The target is a lysozyme from Acetobacter, possibly a single domain of it.

Target sequence: MQLATIKDTVIAPALERLGLGGGAGVALVLGTGLVETGYRTMRQYGGGPALGWFQMEPRTHDDIWRNFLPAHPTLARALRGLAGTSTPHAGLMAGAAGQPYAAAMCRLAFYRSPLPLPAGDNPVGLCAFWKRVYNTPAGKGQADAARVALFGQAVLCATAPAPDSHDPERP

Starting minibinder sequence: MTFKEKKRRILTNLLEFLQEQRRKHSRKRRRAGRDGDDEALRDASSEIAQIDAAIAVIKEMLKQLDQ

Every structure and binding change described here is computed by a model, and none has been observed in an experiment.

According to the structural model, F17I with I51A greatly decreases binding relative to the reference, the best design so far and for now the starting one. Binder Phe17, on helix 1, rests against target Val124 and Val148, while Ile51, on helix 2, meets target Ala145. The candidate has no reliable pose. Both swaps shrink a nonpolar side chain, but their effects cannot be separated.

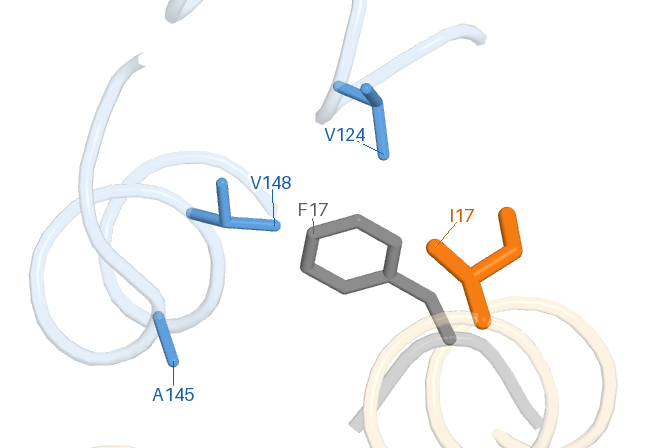
F17I beside target Val124, Ala145 and Val148, with the old side chain gray, the new one orange and target residues blue. Dashes in these pictures mark polar contacts in a single prediction; the text follows the consensus of the predictions, so the two can differ.

With L11W and K28T applied, predicted binding is sharply reduced. In the reference, binder Leu11 lies against target Leu156 and Lys28 has no lasting contact. The model cannot place the candidate with confidence. A bulky tryptophan at the interface is the likelier cause, though it is not tested alone.

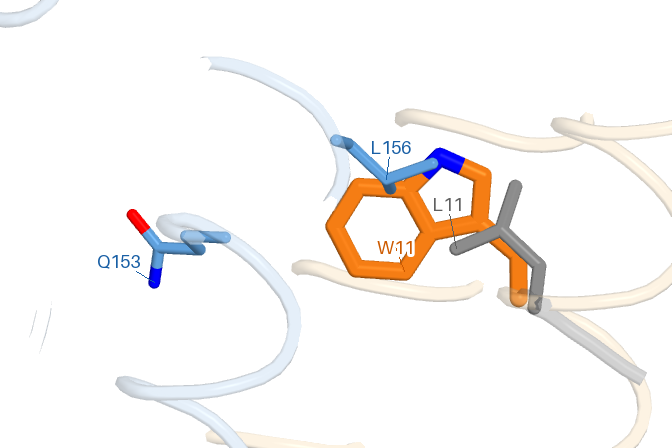
L11W near target Gln153 and Leu156.

Introducing F3R decreases the binder's predicted affinity. Phe3, near the start of helix 1, covers target Thr159, Ala160 and Pro161, whereas arginine keeps only Pro161. A flexible, charged side chain seems a poor partner for this uncharged patch.

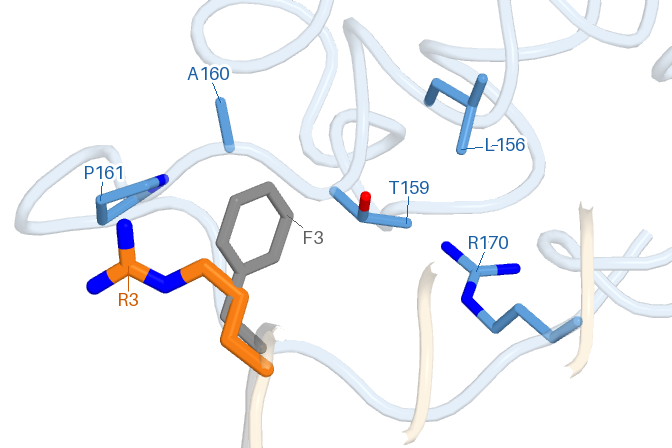
F3R beside target Thr159, Ala160, Pro161 and Arg170.

With F3Y in place, the binder is predicted to outperform the reference. Tyrosine keeps the aromatic ring and covers the same target residues, Thr159, Ala160 and Pro161. Its hydroxyl makes no identified bond, so the contacts leave the gain unexplained. This candidate becomes the reference.

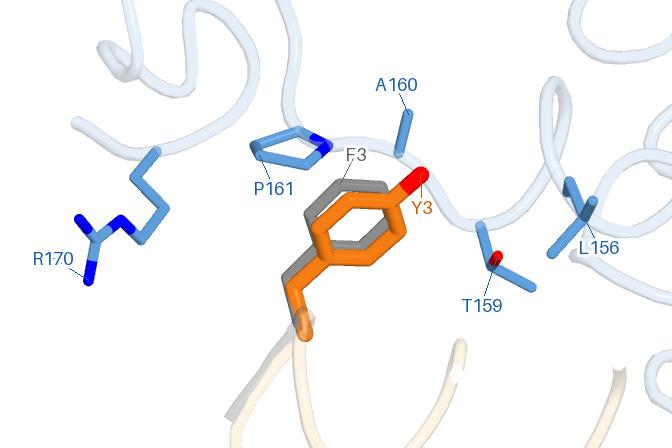
F3Y beside target Thr159, Ala160 and Pro161.

R9K with I10V is flagged by the model as probably much looser than the reference. Binder Arg9 forms a salt bridge with target Asp121, which lysine only grazes. Val10 holds on to target Val155 and Leu156 but trades isoleucine's Asp121 contact for Pro123, and binder Lys6 lets go of target Thr159. The broken salt bridge and the smaller nonpolar side chain may both contribute.

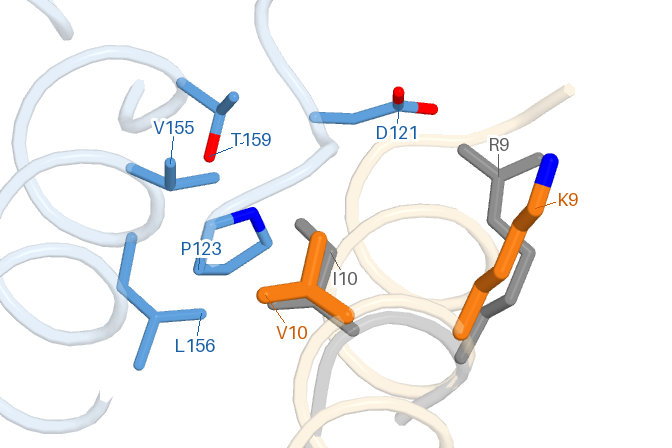
I10V and R9K near target Asp121, Pro123, Val155 and Leu156.

The K6I and L14R changes together hurt predicted binding badly. Binder Lys6 normally leans on target Thr159 and Leu14 on target Val148, but this candidate yields no trustworthy pose. Forcing a charge into the nonpolar surroundings of position 14 is a plausible cause, although K6I could share the cost.

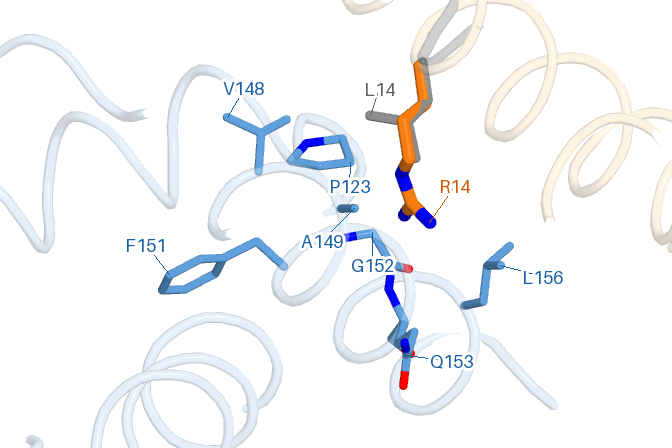
L14R, laid onto the earlier design's pose, near target Pro123, Val148 and Gly152.

According to the model, L14Y with F17L strongly decreases binding. Binder Leu14 and Phe17 both meet target Val148, and Phe17 also reaches Val124. Moving the ring from position 17 to 14 leaves no dependable pose, which suggests that where the bulk sits matters along this helix.

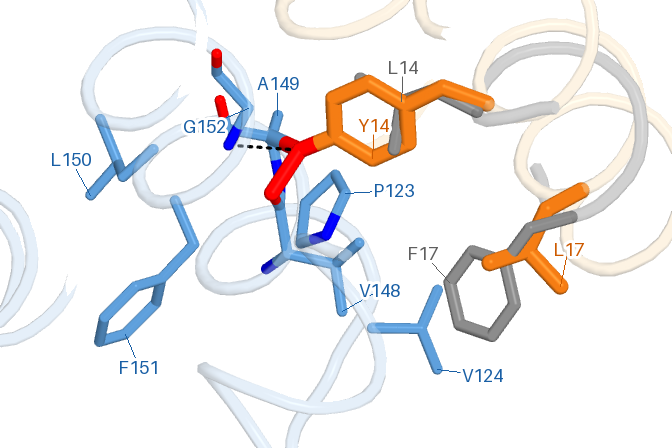
L14Y and F17L near target Pro123, Val124 and Val148.

With Y3V and F17Y applied, predicted binding is enhanced. Binder Val3 only brushes target Thr159, Ala160 and Pro161, which tyrosine covered. Tyr17 keeps target Val124, while its Val148 contact drops out in this prediction. Elsewhere, binder Lys7 gains target Thr159, Leu14 gains Pro123, and Ala54 gains Ala145. The helices may be seating better, though neither swap can take the credit alone, and a ring at position 3 appears dispensable. Both swaps pass into the reference.

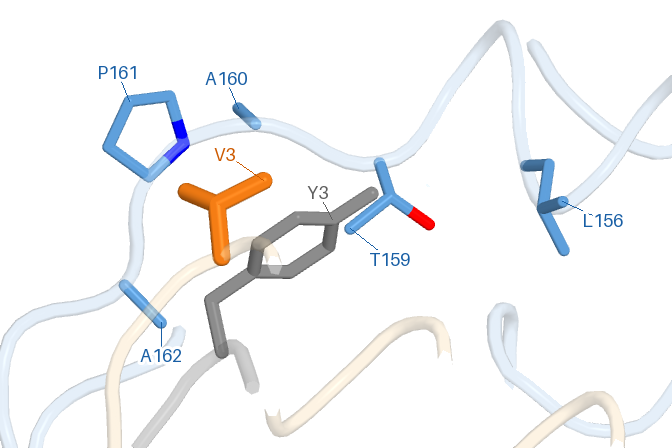
Y3V near target Thr159, Ala160 and Pro161.

Introducing I10Y greatly decreases predicted affinity. Binder Ile10 nestles among target Asp121, Pro123, Val155 and Leu156. Tyrosine keeps all but Asp121 and hydrogen-bonds to the backbone of target Gly152, yet the pose shifts. Binder Leu14 leaves target Pro123 and Val148 for Gly152, and Lys7 loses Thr159. The ring seems too large for this site, and neither its hydrogen bond nor new contacts by binder Tyr17 and Leu18 make up for it.

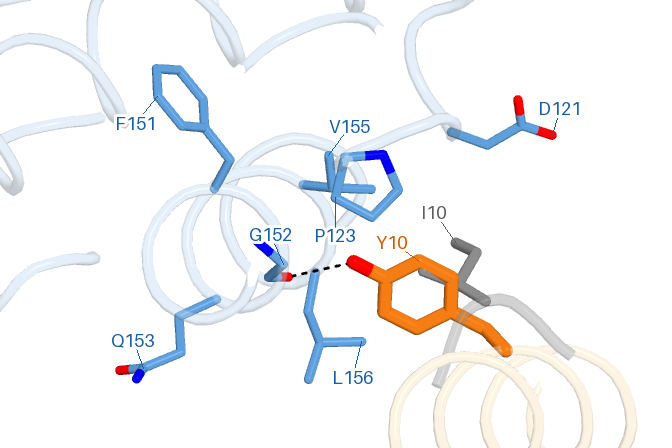
I10Y among target Asp121, Pro123, Gly152, Val155 and Leu156.

With K7R and I10L in place, the binder roughly matches the reference in the predictions. Arg7 gives up lysine's contact with target Thr159 but stays on Leu156 and hydrogen-bonds to its backbone. Leu10 retains target Pro123, Val155 and Leu156, losing Asp121. The pose moves, bringing binder Tyr17 and Gln21 onto target Ala145 and taking Ala54 off it. These conservative swaps appear to exchange one workable fit for another, and neither is kept.

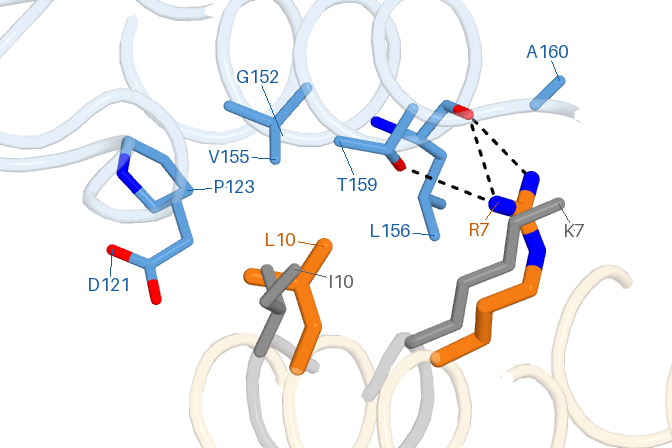
I10L and K7R near target Pro123, Val155, Leu156 and Thr159.

Q50S with I51A is flagged as probably tighter than the reference in the model. On binder helix 2, Gln50 merely skims target Asp144 and Ala145, whereas Ser50 hydrogen-bonds to the backbone of Ala146. Ala51 largely gives up isoleucine's contact with Ala145, and farther along, binder Met61 gains target Leu156. Smaller side chains may let this helix settle more closely. I51A also appeared in the first candidate, so it is evidently tolerated in at least some settings. The pair joins the reference.

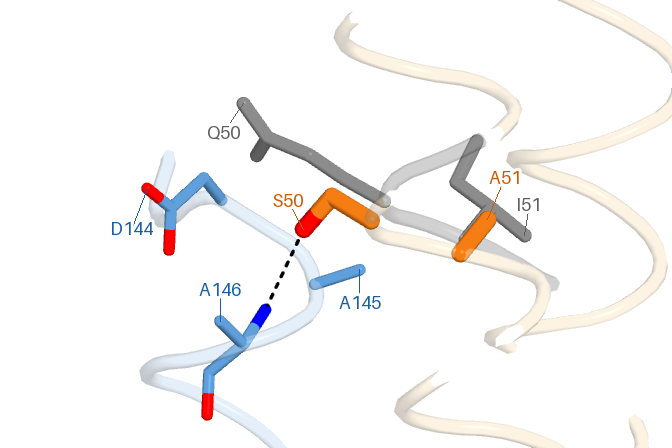
Q50S and I51A beside target Asp144, Ala145 and Ala146.

The V57H change is about neutral for predicted binding. Binder Val57 hardly reaches target Gln153, and histidine adds only glancing contact with Ala149 and Leu150. Binder Met61 loses target Leu156 at no evident cost. Position 57 looks peripheral, and the reference keeps valine.

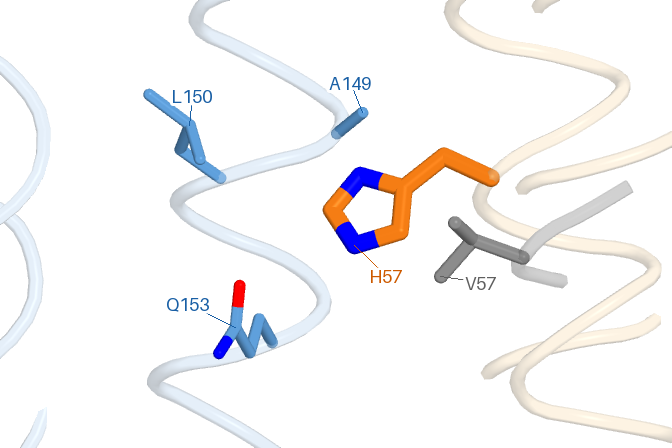
V57H near target Ala149, Leu150 and Gln153.

According to the model, L14F with A51I decreases binding steeply. Binder Leu14 fits against target Pro123 and Val148, and Ala51 just reaches Ala145, but the enlarged pair gives no credible pose. Earlier references accommodated Ile51, so suspicion falls mainly on the ring at position 14.

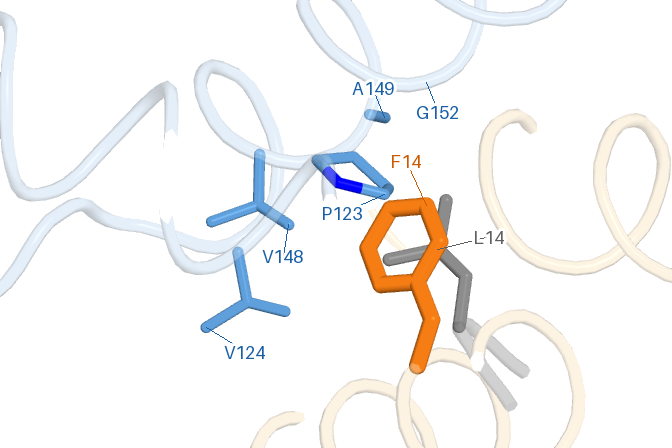
L14F near target Pro123, Val148 and Gly152.

With E47Q and I58V applied, predicted binding is essentially maintained. Binder position 47 loses a faint contact with target Asp144, position 58 loses its hold on target Ala149, and Met61 comes off target Leu156. These helix 2 contacts seem to carry little weight, unless removing a negative charge near Asp144 offsets their loss. The reference stands.

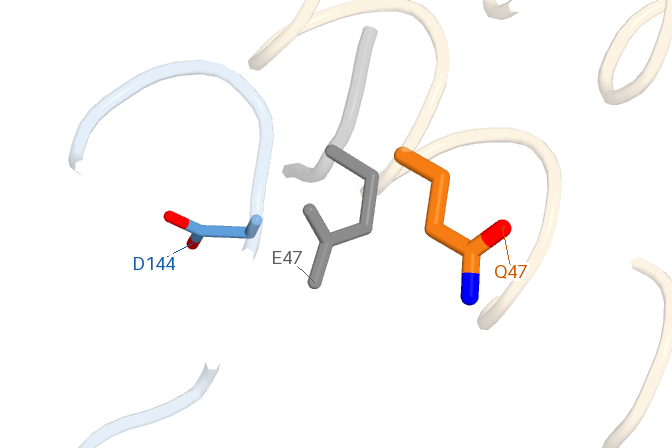
E47Q near target Asp144.

Introducing L18Y and E47G decreases predicted affinity. Tyr18 keeps leucine's contact with target Ala145 and adds hydrogen bonds to the backbone of Ala145 and Ala149, while Gly47 grazes target Gln142 instead of Asp144. The pose shifts, and although binder Tyr17 gains target Ala145, Ala54 loses it and Met61 loses Gln153 and Leu156. The ring may wedge helix 2 away, and glycine may also weaken that helix.

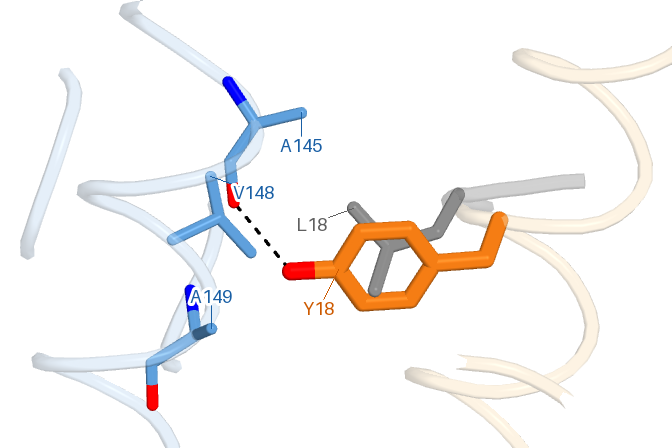
L18Y beside target Ala145, Val148 and Ala149.

With L11K in place, the binder is predicted to underperform the reference. Lysine still lies against target Leu156, but its charged tip probably suits that nonpolar neighbor less well than leucine does. Binder Met61 also loses Leu156, though the same loss was harmless in other candidates.

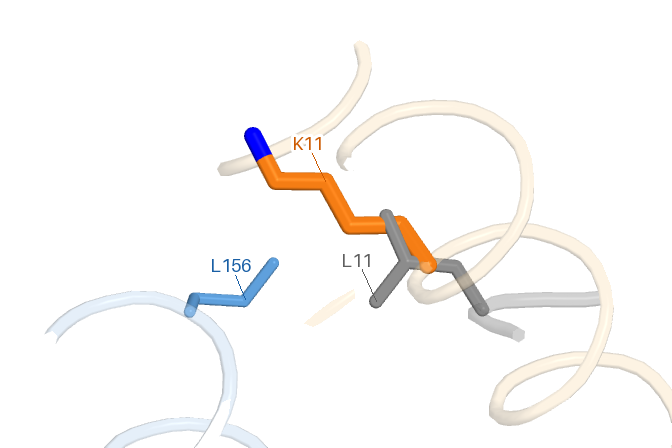
L11K beside target Leu156.

E16K is flagged as probably indistinguishable from the reference in predicted binding. Neither glutamate nor lysine at this helix 1 position makes a stable contact with the target, which would explain why reversing the charge matters so little. The swap is not carried forward.

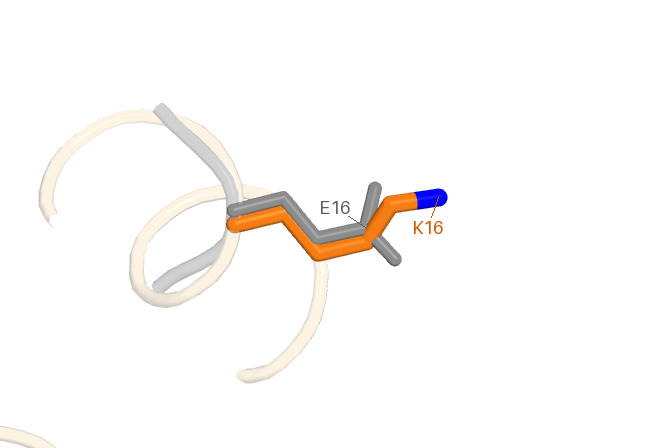
E16K, with no target residue close enough to be drawn.

The L14E and A51W changes hurt predicted binding severely. Binder Glu14 occupies leucine's place against target Pro123 and Val148, Trp51 presses on Ala145 where alanine barely reached, and Leu18 gains Val148. The contacts persist and even grow, so chemistry is the likelier problem: a carboxylate is costly to bury against nonpolar side chains. Tryptophan's bulk may add to the penalty.

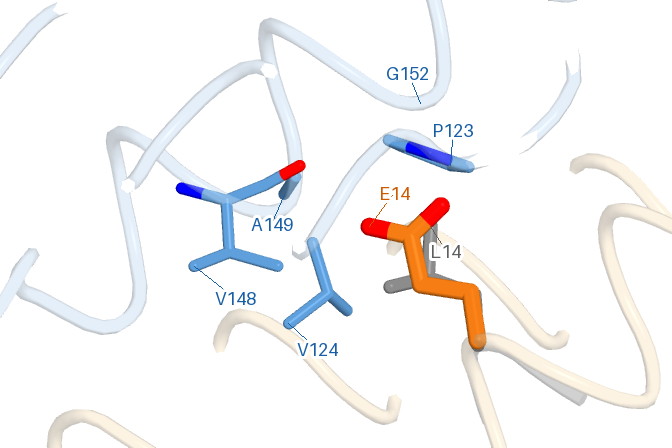
L14E near target Pro123, Val124 and Val148.

According to the model, Y17E greatly decreases binding. In the current reference, binder Tyr17 spans target Val124 and Val148, while glutamate reaches only Val124. This lone swap suggests that the valines need a broad, uncharged surface over them.

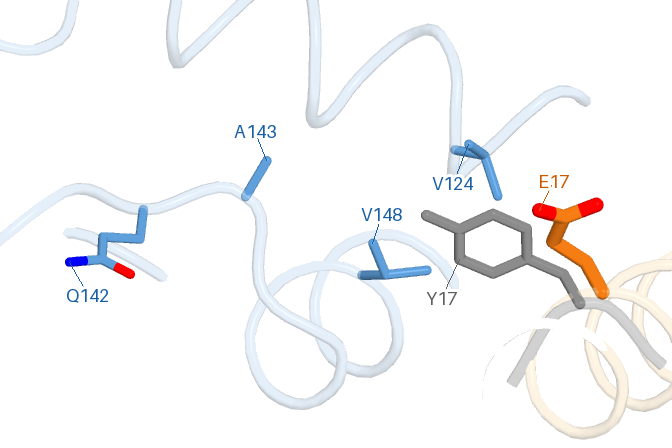
Y17E near target Val124 and Val148.

The best design overall is the reference reached with Q50S and I51A. It differs from the start by F3V, F17Y, Q50S and I51A, and is predicted to bind far better, with a confidently modelled interface.

Final sequence: MTVKEKKRRILTNLLEYLQEQRRKHSRKRRRAGRDGDDEALRDASSEIASADAAIAVIKEMLKQLDQ

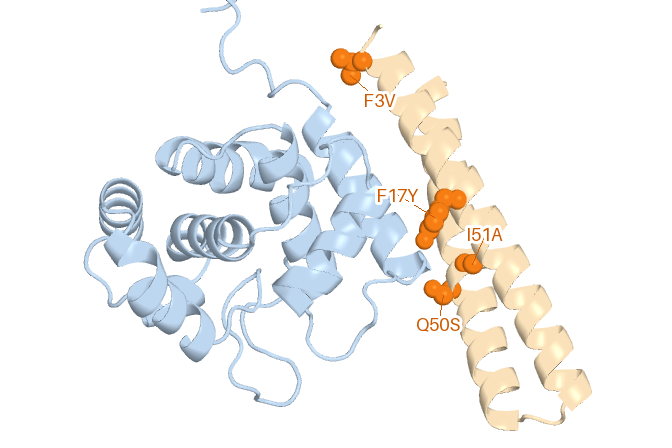
The final complex, with the target pale blue, the binder pale orange and side chains that differ from the start as orange spheres.

The predictions favor a closely fitted nonpolar stripe along binder helix 1. Position 10 suits isoleucine, or leucine alongside K7R, against target Pro123, Val155 and Leu156. Position 11 suits leucine against target Leu156, and position 17 an aromatic ring over Val124 and Val148. Leu14, against target Pro123 and Val148, is best left alone: every candidate with a ring or charge there fares far worse, though each carries a second swap. Leu18 on target Ala145 is also worth keeping, as are Arg9 for its salt bridge to Asp121 and the long side chains at 6 and 7 near Thr159 and Leu156.

On helix 2, the model prefers the small Ser50 and Ala51 pair facing target Ala145 and Ala146, with serine bonding to the backbone. Binder positions 16 and 57 look permissive, and position 3 accepts tyrosine or, alongside F17Y, valine. The predictions argue against charges at binder positions 3, 11, 14 and 17, and against rings that crowd the leucine and isoleucine sites of helix 1, even when they bring a new hydrogen bond.